# Fitting a helical minibinder to a Streptomyces peptidase inhibitor

An aspartate sits where a short strand turns into a loop on our target, a peptidase inhibitor from Streptomyces, offering a binder both a negative charge and backbone to hydrogen-bond with. Every structure and binding effect described here was a computational prediction, not a measurement.

The target: MKRVRALRTKVGLISGATVFAGLGLGVTAAPAQAAAYSCPSGSICFYTKDDGGGDRCAWDGDDKDWRNGAIKCSWSADKKVRSVYNNGTSGKAVVYYNDSDYKDRKGCTTKGKKGNLAGTYTLRSHKWVNGC

The starting binder, a minibinder of 91 residues: SKEELRKEYKEIMLEEIERLYEKLKGVPGVKKVRSIFWNYVDNHGGSLKEFYKRMKEVKKKLTPEQRKVLKIFYKALEKIYKELEKELKKV

Predicted structure:
Amino acid sequence: MKRVRALRTKVGLISGATVFAGLGLGVTAAPAQAAAYSCPSGSICFYTKDDGGGDRCAWDGDDKDWRNGAIKCSWSADKKVRSVYNNGTSGKAVVYYNDSDYKDRKGCTTKGKKGNLAGTYTLRSHKWVNGC
Amino acid sequence: SKEELRKEYKEIMLEEIERLYEKLKGVPGVKKVRSIFWNYVDNHGGSLKEFYKRMKEVKKKLTPEQRKVLKIFYKALEKIYKELEKELKKV
Repeated sequence: MKRVRALRTKVGLISGATVFAGLGLGVTAAPAQAAAYSCPSGSICFYTKDDGGGDRCAWDGDDKDWRNGAIKCSWSADKKVRSVYNNGTSGKAVVYYNDSDYKDRKGCTTKGKKGNLAGTYTLRSHKWVNGC
Repeated sequence: SKEELRKEYKEIMLEEIERLYEKLKGVPGVKKVRSIFWNYVDNHGGSLKEFYKRMKEVKKKLTPEQRKVLKIFYKALEKIYKELEKELKKV
């Protein structure tokens, strides 16, 4: 869309980002909504709907409390997590917990794996681990 | 529409966060700062006032070294939020 290109020029984005952000020009400026399980490289992502849909939060590291601290997942107090994607680059798995401070383990997802959780949980912490 | 405009600017902001992350890859604290802004932008409607309020809270929770990295992302996103506010007045 010409509007998206004009906006990027206005805000002074780097030329490479403008051109490749325009890959799929006329369809999508960013790939996120064209594919389920959109997740930045290196991150663990959690989703409020099945199949990588709905609201999303992403982390590169551990988080002992999704509702407090410098990193917040704003929907985590009100919405259950239904799916997960480990798009990490370190080879580590991610364990996720119902309570803060890594309490009440609910599941674990290995590198490259994505899918719907066995249950639906109001998750509150997660940790990168060497293995499930 | 205003909703379309907010969605477009969210995409622009997420792209800028990733661009800065790649530029600063390896700098201590950059992963934490990436996660701070990525989650904020992906999940918030994006008023400049709310952005400033959140950033005041976040700064208190960071080390001086982390605040240096935060400042880089903060200034880039502030510019984009200011442009969004200008564009919203036209709709």

That aspartate was the target's Asp60. The binder's second helix lay against it and the strand from Arg56 to Trp59. Its third helix met the target's Gly69 to Lys72 loop, and its first met the helix near the target's N-terminus. Each candidate made a single edit to the working design, the best binder up to that point.

## The target's strand and its neighbours

The binder bearing L14V was predicted to stick to the target far worse than the working design. Leu14, in the first helix, only grazed the target's Arg56, and valine made no lasting contact. So faint a contact hardly explained the loss; perhaps leucine supported the binder's own fold.

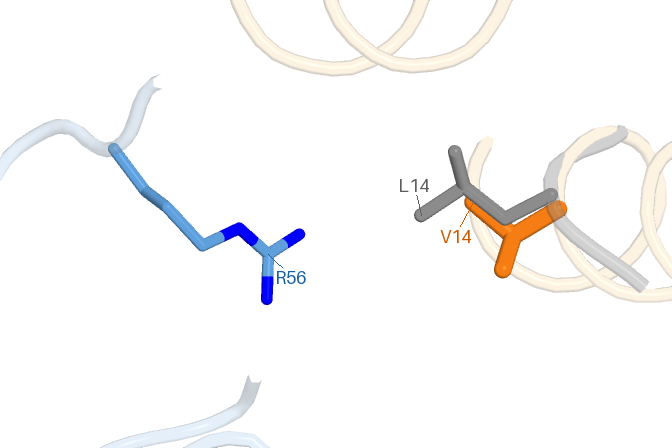
L14V near the target's Arg56, with the old side chain in gray, the new one in orange and target residues in blue. These views use one predicted model apiece and draw its polar contacts as dashes; the text counts only contacts that most of the models share.

R34Y probably made a much worse binder, by the computed result. Arg34, in the second helix, had formed a salt bridge with the target's Asp60 and a hydrogen bond to the backbone of Ser41. Tyrosine cannot supply that positive charge, and the candidate had no reliable pose.

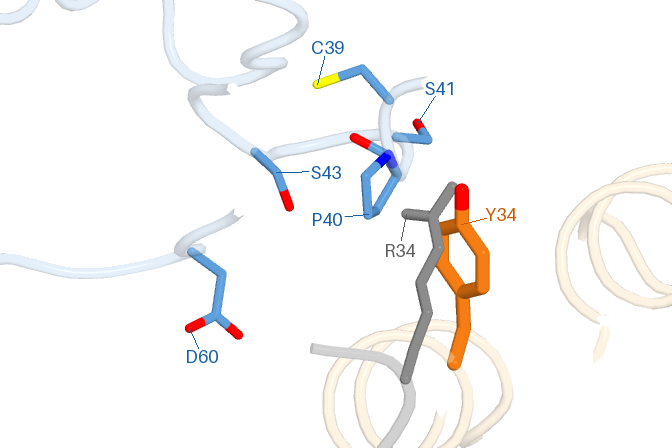
R34Y with the target's Pro40, Ser41, Ser43 and Asp60.

According to the prediction, E87D made the binder no better or worse at holding the target. Glu87, in the fourth helix, had no stable partner, whereas aspartate formed a salt bridge with the target's Lys10, as did the binder's Glu83. Exposed charge pairs often add little, and the edit was not kept.

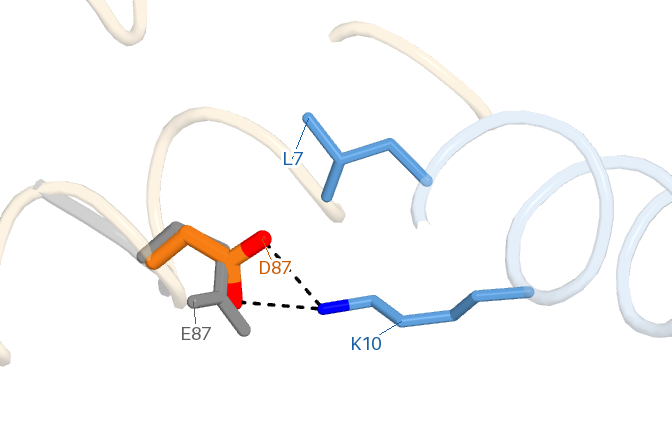
E87D beside the target's Leu7 and Lys10.

As a variant of the working design, R54L was a far weaker binder in the model. From the third helix, Arg54 had hydrogen-bonded to the backbone of the target's Gly69 and Ala70 and rested against Lys72, despite their like charges. Leucine lost all of this, and new hydrogen bonds from the binder's Asn43 to the target's Ser74 apparently could not compensate.

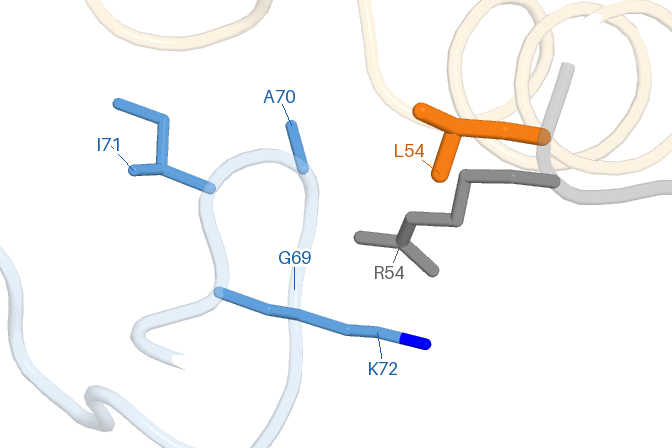
R54L at the target's loop from Gly69 to Lys72.

Next to be modelled was R34S, which appeared to impair binding severely. Serine is too short and uncharged to reproduce arginine's link between the target's Ser41 and Asp60, and no dependable pose emerged. With both large and small replacements faring badly, arginine's reach and charge seemed to matter more than size alone.

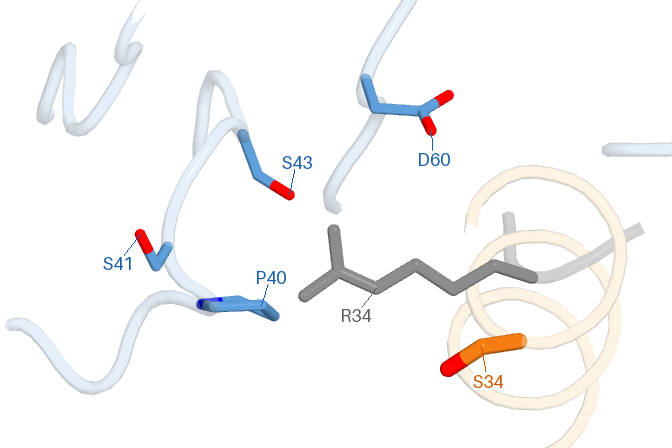
R34S with the target's Pro40, Ser41, Ser43 and Asp60.

The K61R variant was expected to bind about as tightly as the working design. Either side chain lay against the target's Gly69 and Ala70 from the third helix, suggesting that both long, positive residues could do the job. Lysine stayed.

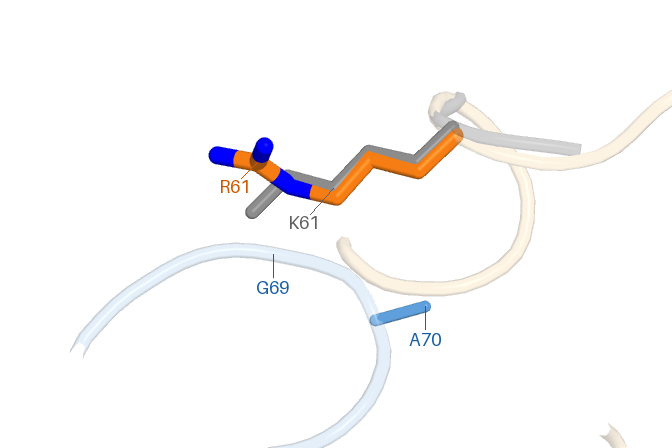
K61R beside the target's Gly69 and Ala70.

With W38F, the binder was predicted to stick to the target better, and this became the working design. Phenylalanine, in the second helix, nestled against the same target residues as tryptophan had: Pro40, Arg56 and Ala58. The smaller ring may have fitted this largely nonpolar patch more comfortably, though the contacts alone did not show why. Elsewhere, the binder's Glu8 left the target's Val4.

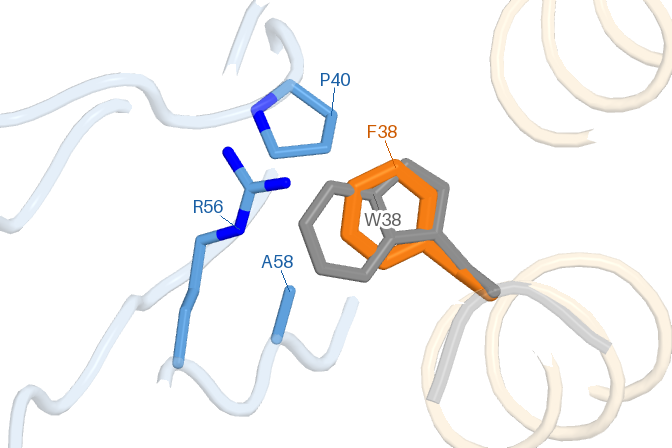
W38F against the target's Pro40, Arg56 and Ala58.

## The target's N-terminal stretch and its loops

R19Y came out of the calculation as probably a much worse binder. Arg19, in the first helix, had no steady hold on the target, yet with tyrosine there the complex could not be placed with confidence. The contacts offered no explanation.

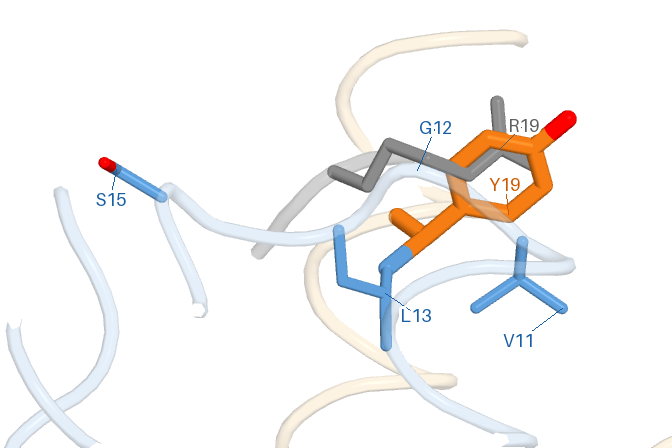
R19Y near the target's Val11, Gly12, Leu13 and Ser15.

The prediction for S35T left the binder's grip essentially unchanged. Ser35, in the second helix, had hydrogen-bonded to the backbone of the target's Asp60 and touched Ile71. Threonine, with its extra methyl group, lost the bond but touched Trp59 as well as Ile71. The trade looked even, and serine remained.

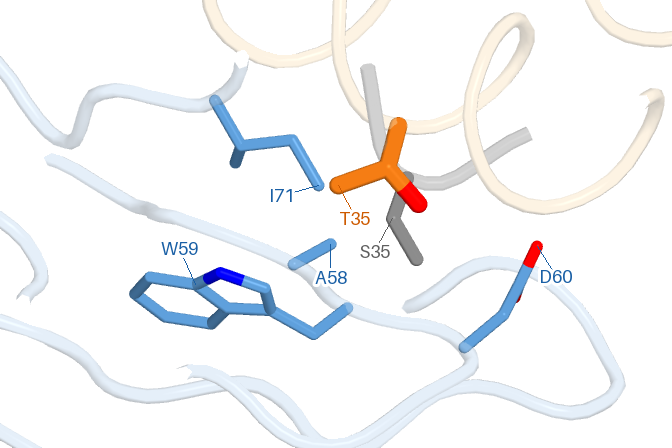
S35T among the target's Ala58, Trp59, Asp60 and Ile71.

E8Q gave a binder computed to be about as effective as the working design. Glu8, in the first helix, had leaned on the target's Leu7; glutamine had no steady contact, and the pose shifted. Neither the charge nor that contact seemed essential, and the edit was set aside.

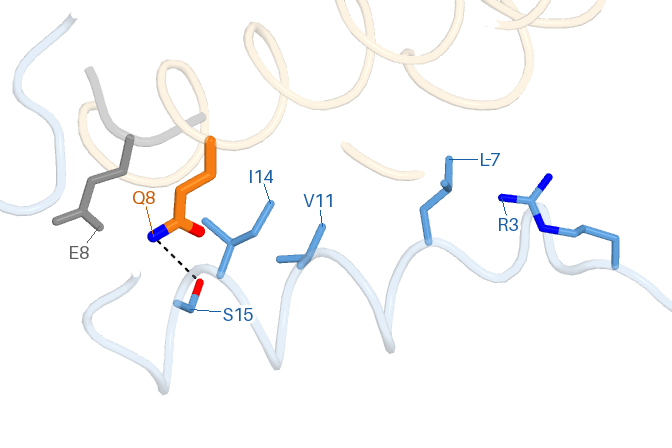
E8Q near the target's Arg3, Leu7 and Val11.

When R54Q was modelled, it appeared to impair binding. Glutamine can donate hydrogen bonds, but it kept none of arginine's contacts with the target's Gly69, Ala70 and Lys72. The pose moved, and the binder's Lys61 picked up a bond to the Gly69 backbone while nearing the like-charged Lys72. Together with the leucine result, this suggested that the loop called for a long hydrogen-bond donor.

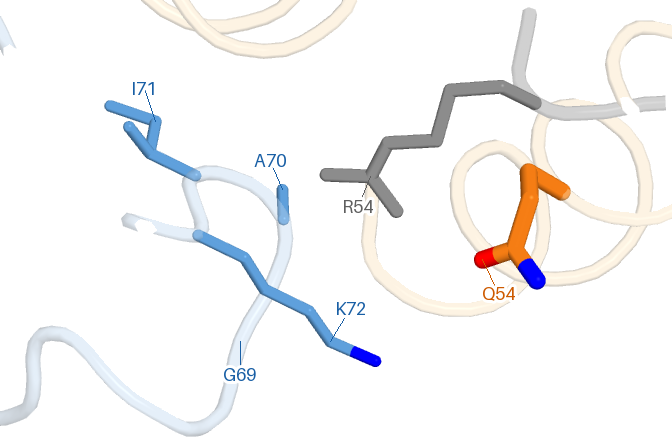
R54Q at the target's loop from Gly69 to Lys72.

The L14G variant was predicted to bind far less tightly than the working design. Leu14 had just brushed the target's Gln33 and Arg56, and glycine made no lasting contact. The pose shifted, and the binder's Phe38 came away from the target's Arg56 and Ala58. Glycine and valine are both smaller and less suited to helices than leucine, so each may have undermined the structure that presented the binding face.

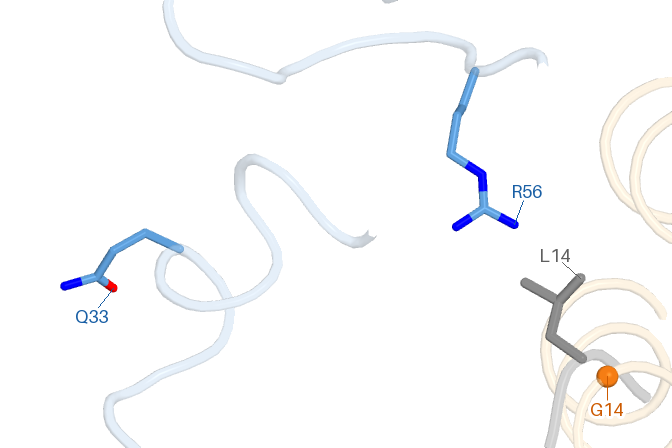
L14G near the target's Gln33 and Arg56.

Bearing E8V, the binder was expected to stick about as well as the working design. Valine swapped glutamate's contact with the target's Leu7 for contacts with Val4 and Arg8. This edge position seemed to accept charged, polar and nonpolar side chains alike, and glutamate stayed.

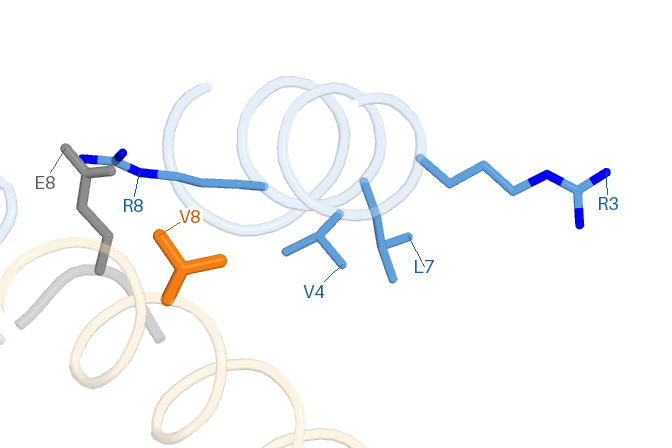
E8V beside the target's Arg3, Val4, Leu7 and Arg8.

## Asp60, the strand and the interface rim

K31G was probably a better binder, judging by the model, and it joined W38F in the working design. Lys31, in the second helix, had pressed against the target's Asp60 without forming a salt bridge, while glycine scarcely reached it. The binder's Arg34 gained a hydrogen bond to the target's Ser43. Removing the lysine may have given that arginine room to settle, or eased repulsion between the positive neighbours.

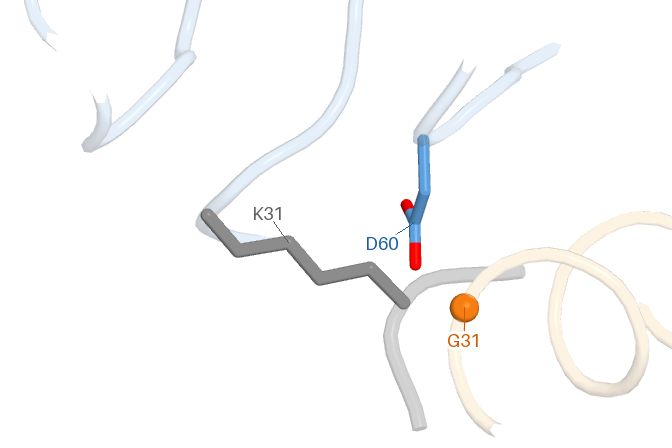
K31G beside the target's Asp60.

According to the prediction, N39Y made the binder much worse at holding the target. Asn39, in the second helix, had sat against the target's Cys57 and hydrogen-bonded to the backbone of Ala58. Tyrosine yielded no trustworthy pose, plausibly because a bulky ring could not replace a compact amide so close to the strand.

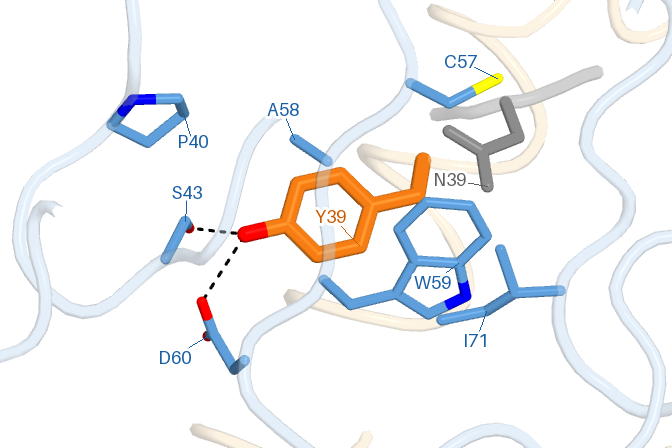
N39Y with the target's Cys57, Ala58, Trp59 and Ile71.

As a variant of the working design, E11R was modelled as an equally effective binder. Neither side chain at this first-helix position held the target steadily. The pose shifted, separating the binder's Tyr9 from the target's Leu7 and breaking the salt bridge between the binder's Glu15 and the target's Arg8. Those contacts seemed dispensable here, but the edit was not adopted.

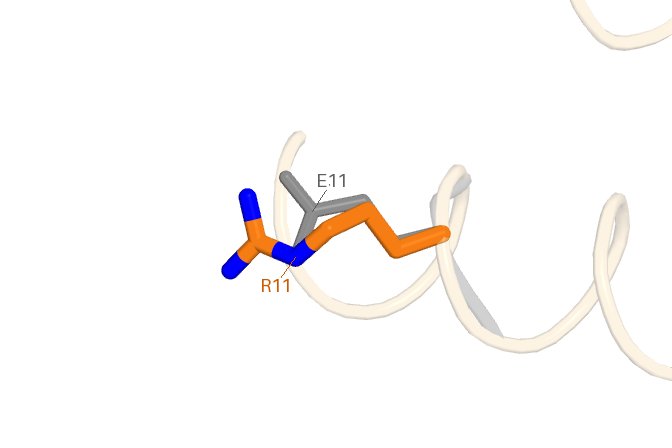
E11R, with the old binder laid onto the new pose and no target residue close enough to draw.

Modelling D42A appeared to leave binding unaffected. Asp42, in the second helix, had formed a salt bridge with the target's Arg56, which alanine only skimmed. New contacts may have offset the loss: the binder's Lys32 met the target's Ile71, and its Asn39 bonded to the backbone of Lys72. Aspartate was retained.

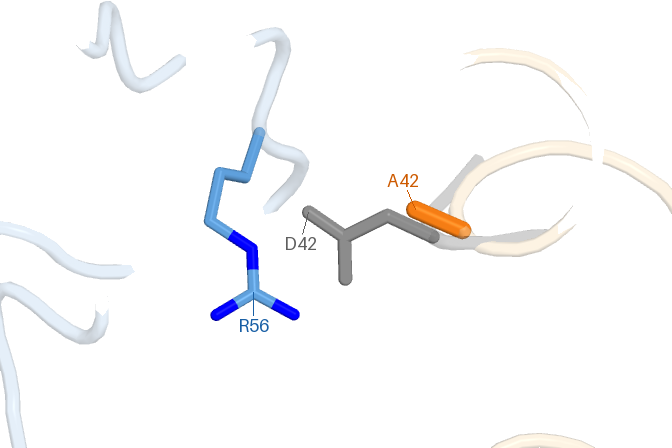
D42A beside the target's Arg56.

The K79H variant was computed to bind about as tightly as the working design. In the fourth helix, lysine had lightly touched the target's Lys10, and histidine was just as faintly in touch with Val11. The binder's Glu87 met the target's Leu7, but this rim seemed to matter little, and the edit was left out.

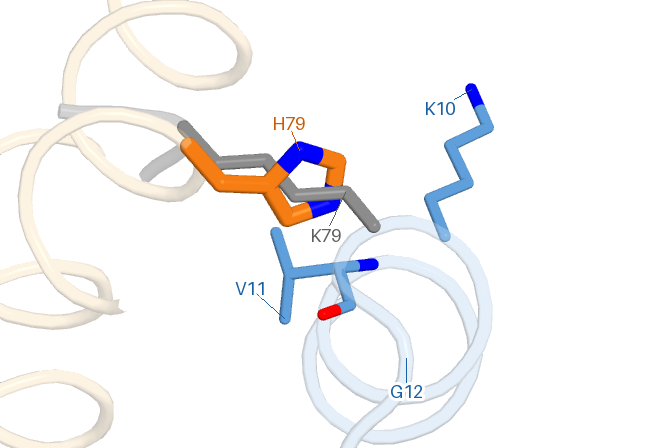
K79H near the target's Lys10, Val11 and Gly12.

## The whole interface

The best design overall carried W38F and K31G. It was predicted to bind far better than the start, with a confidently modelled interface.

Its sequence: SKEELRKEYKEIMLEEIERLYEKLKGVPGVGKVRSIFFNYVDNHGGSLKEFYKRMKEVKKKLTPEQRKVLKIFYKALEKIYKELEKELKKV

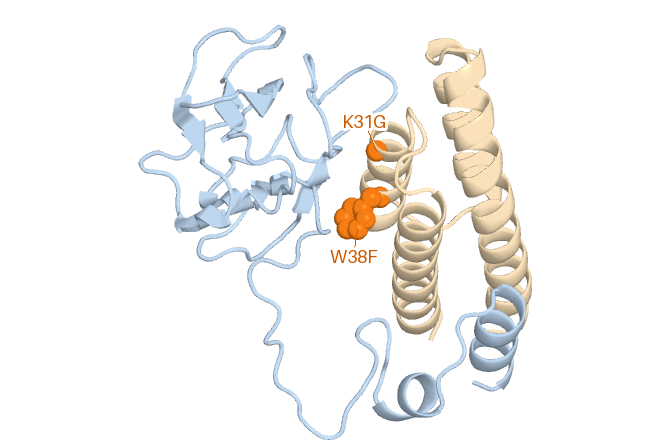
The final complex, with the target in pale blue, the binder in pale orange and the changed side chains as orange spheres.

For this target, the predictions favored an interface built on the binder's second and third helices. They favored arginine at binder position 34, spanning the target's Ser41, Ser43 and Asp60, with glycine rather than lysine nearby at 31. Position 38 did better with phenylalanine than tryptophan against the target's Pro40, Arg56 and Ala58, and position 39 suited a compact amide bonding to the strand's backbone. Arginine at 54 held the backbone of the target's Gly69 and Ala70, alongside either lysine or arginine at 61. Serine and threonine both served at 35.

The predictions argued against replacing Arg34 or Arg54 with shorter or uncharged residues, putting tyrosine at 19 or 39, and shrinking Leu14, however little it touched the target. They were largely indifferent to the edits tried at binder positions 8, 11, 42, 79 and 87, where even gaining or losing a salt bridge left modelled binding about the same.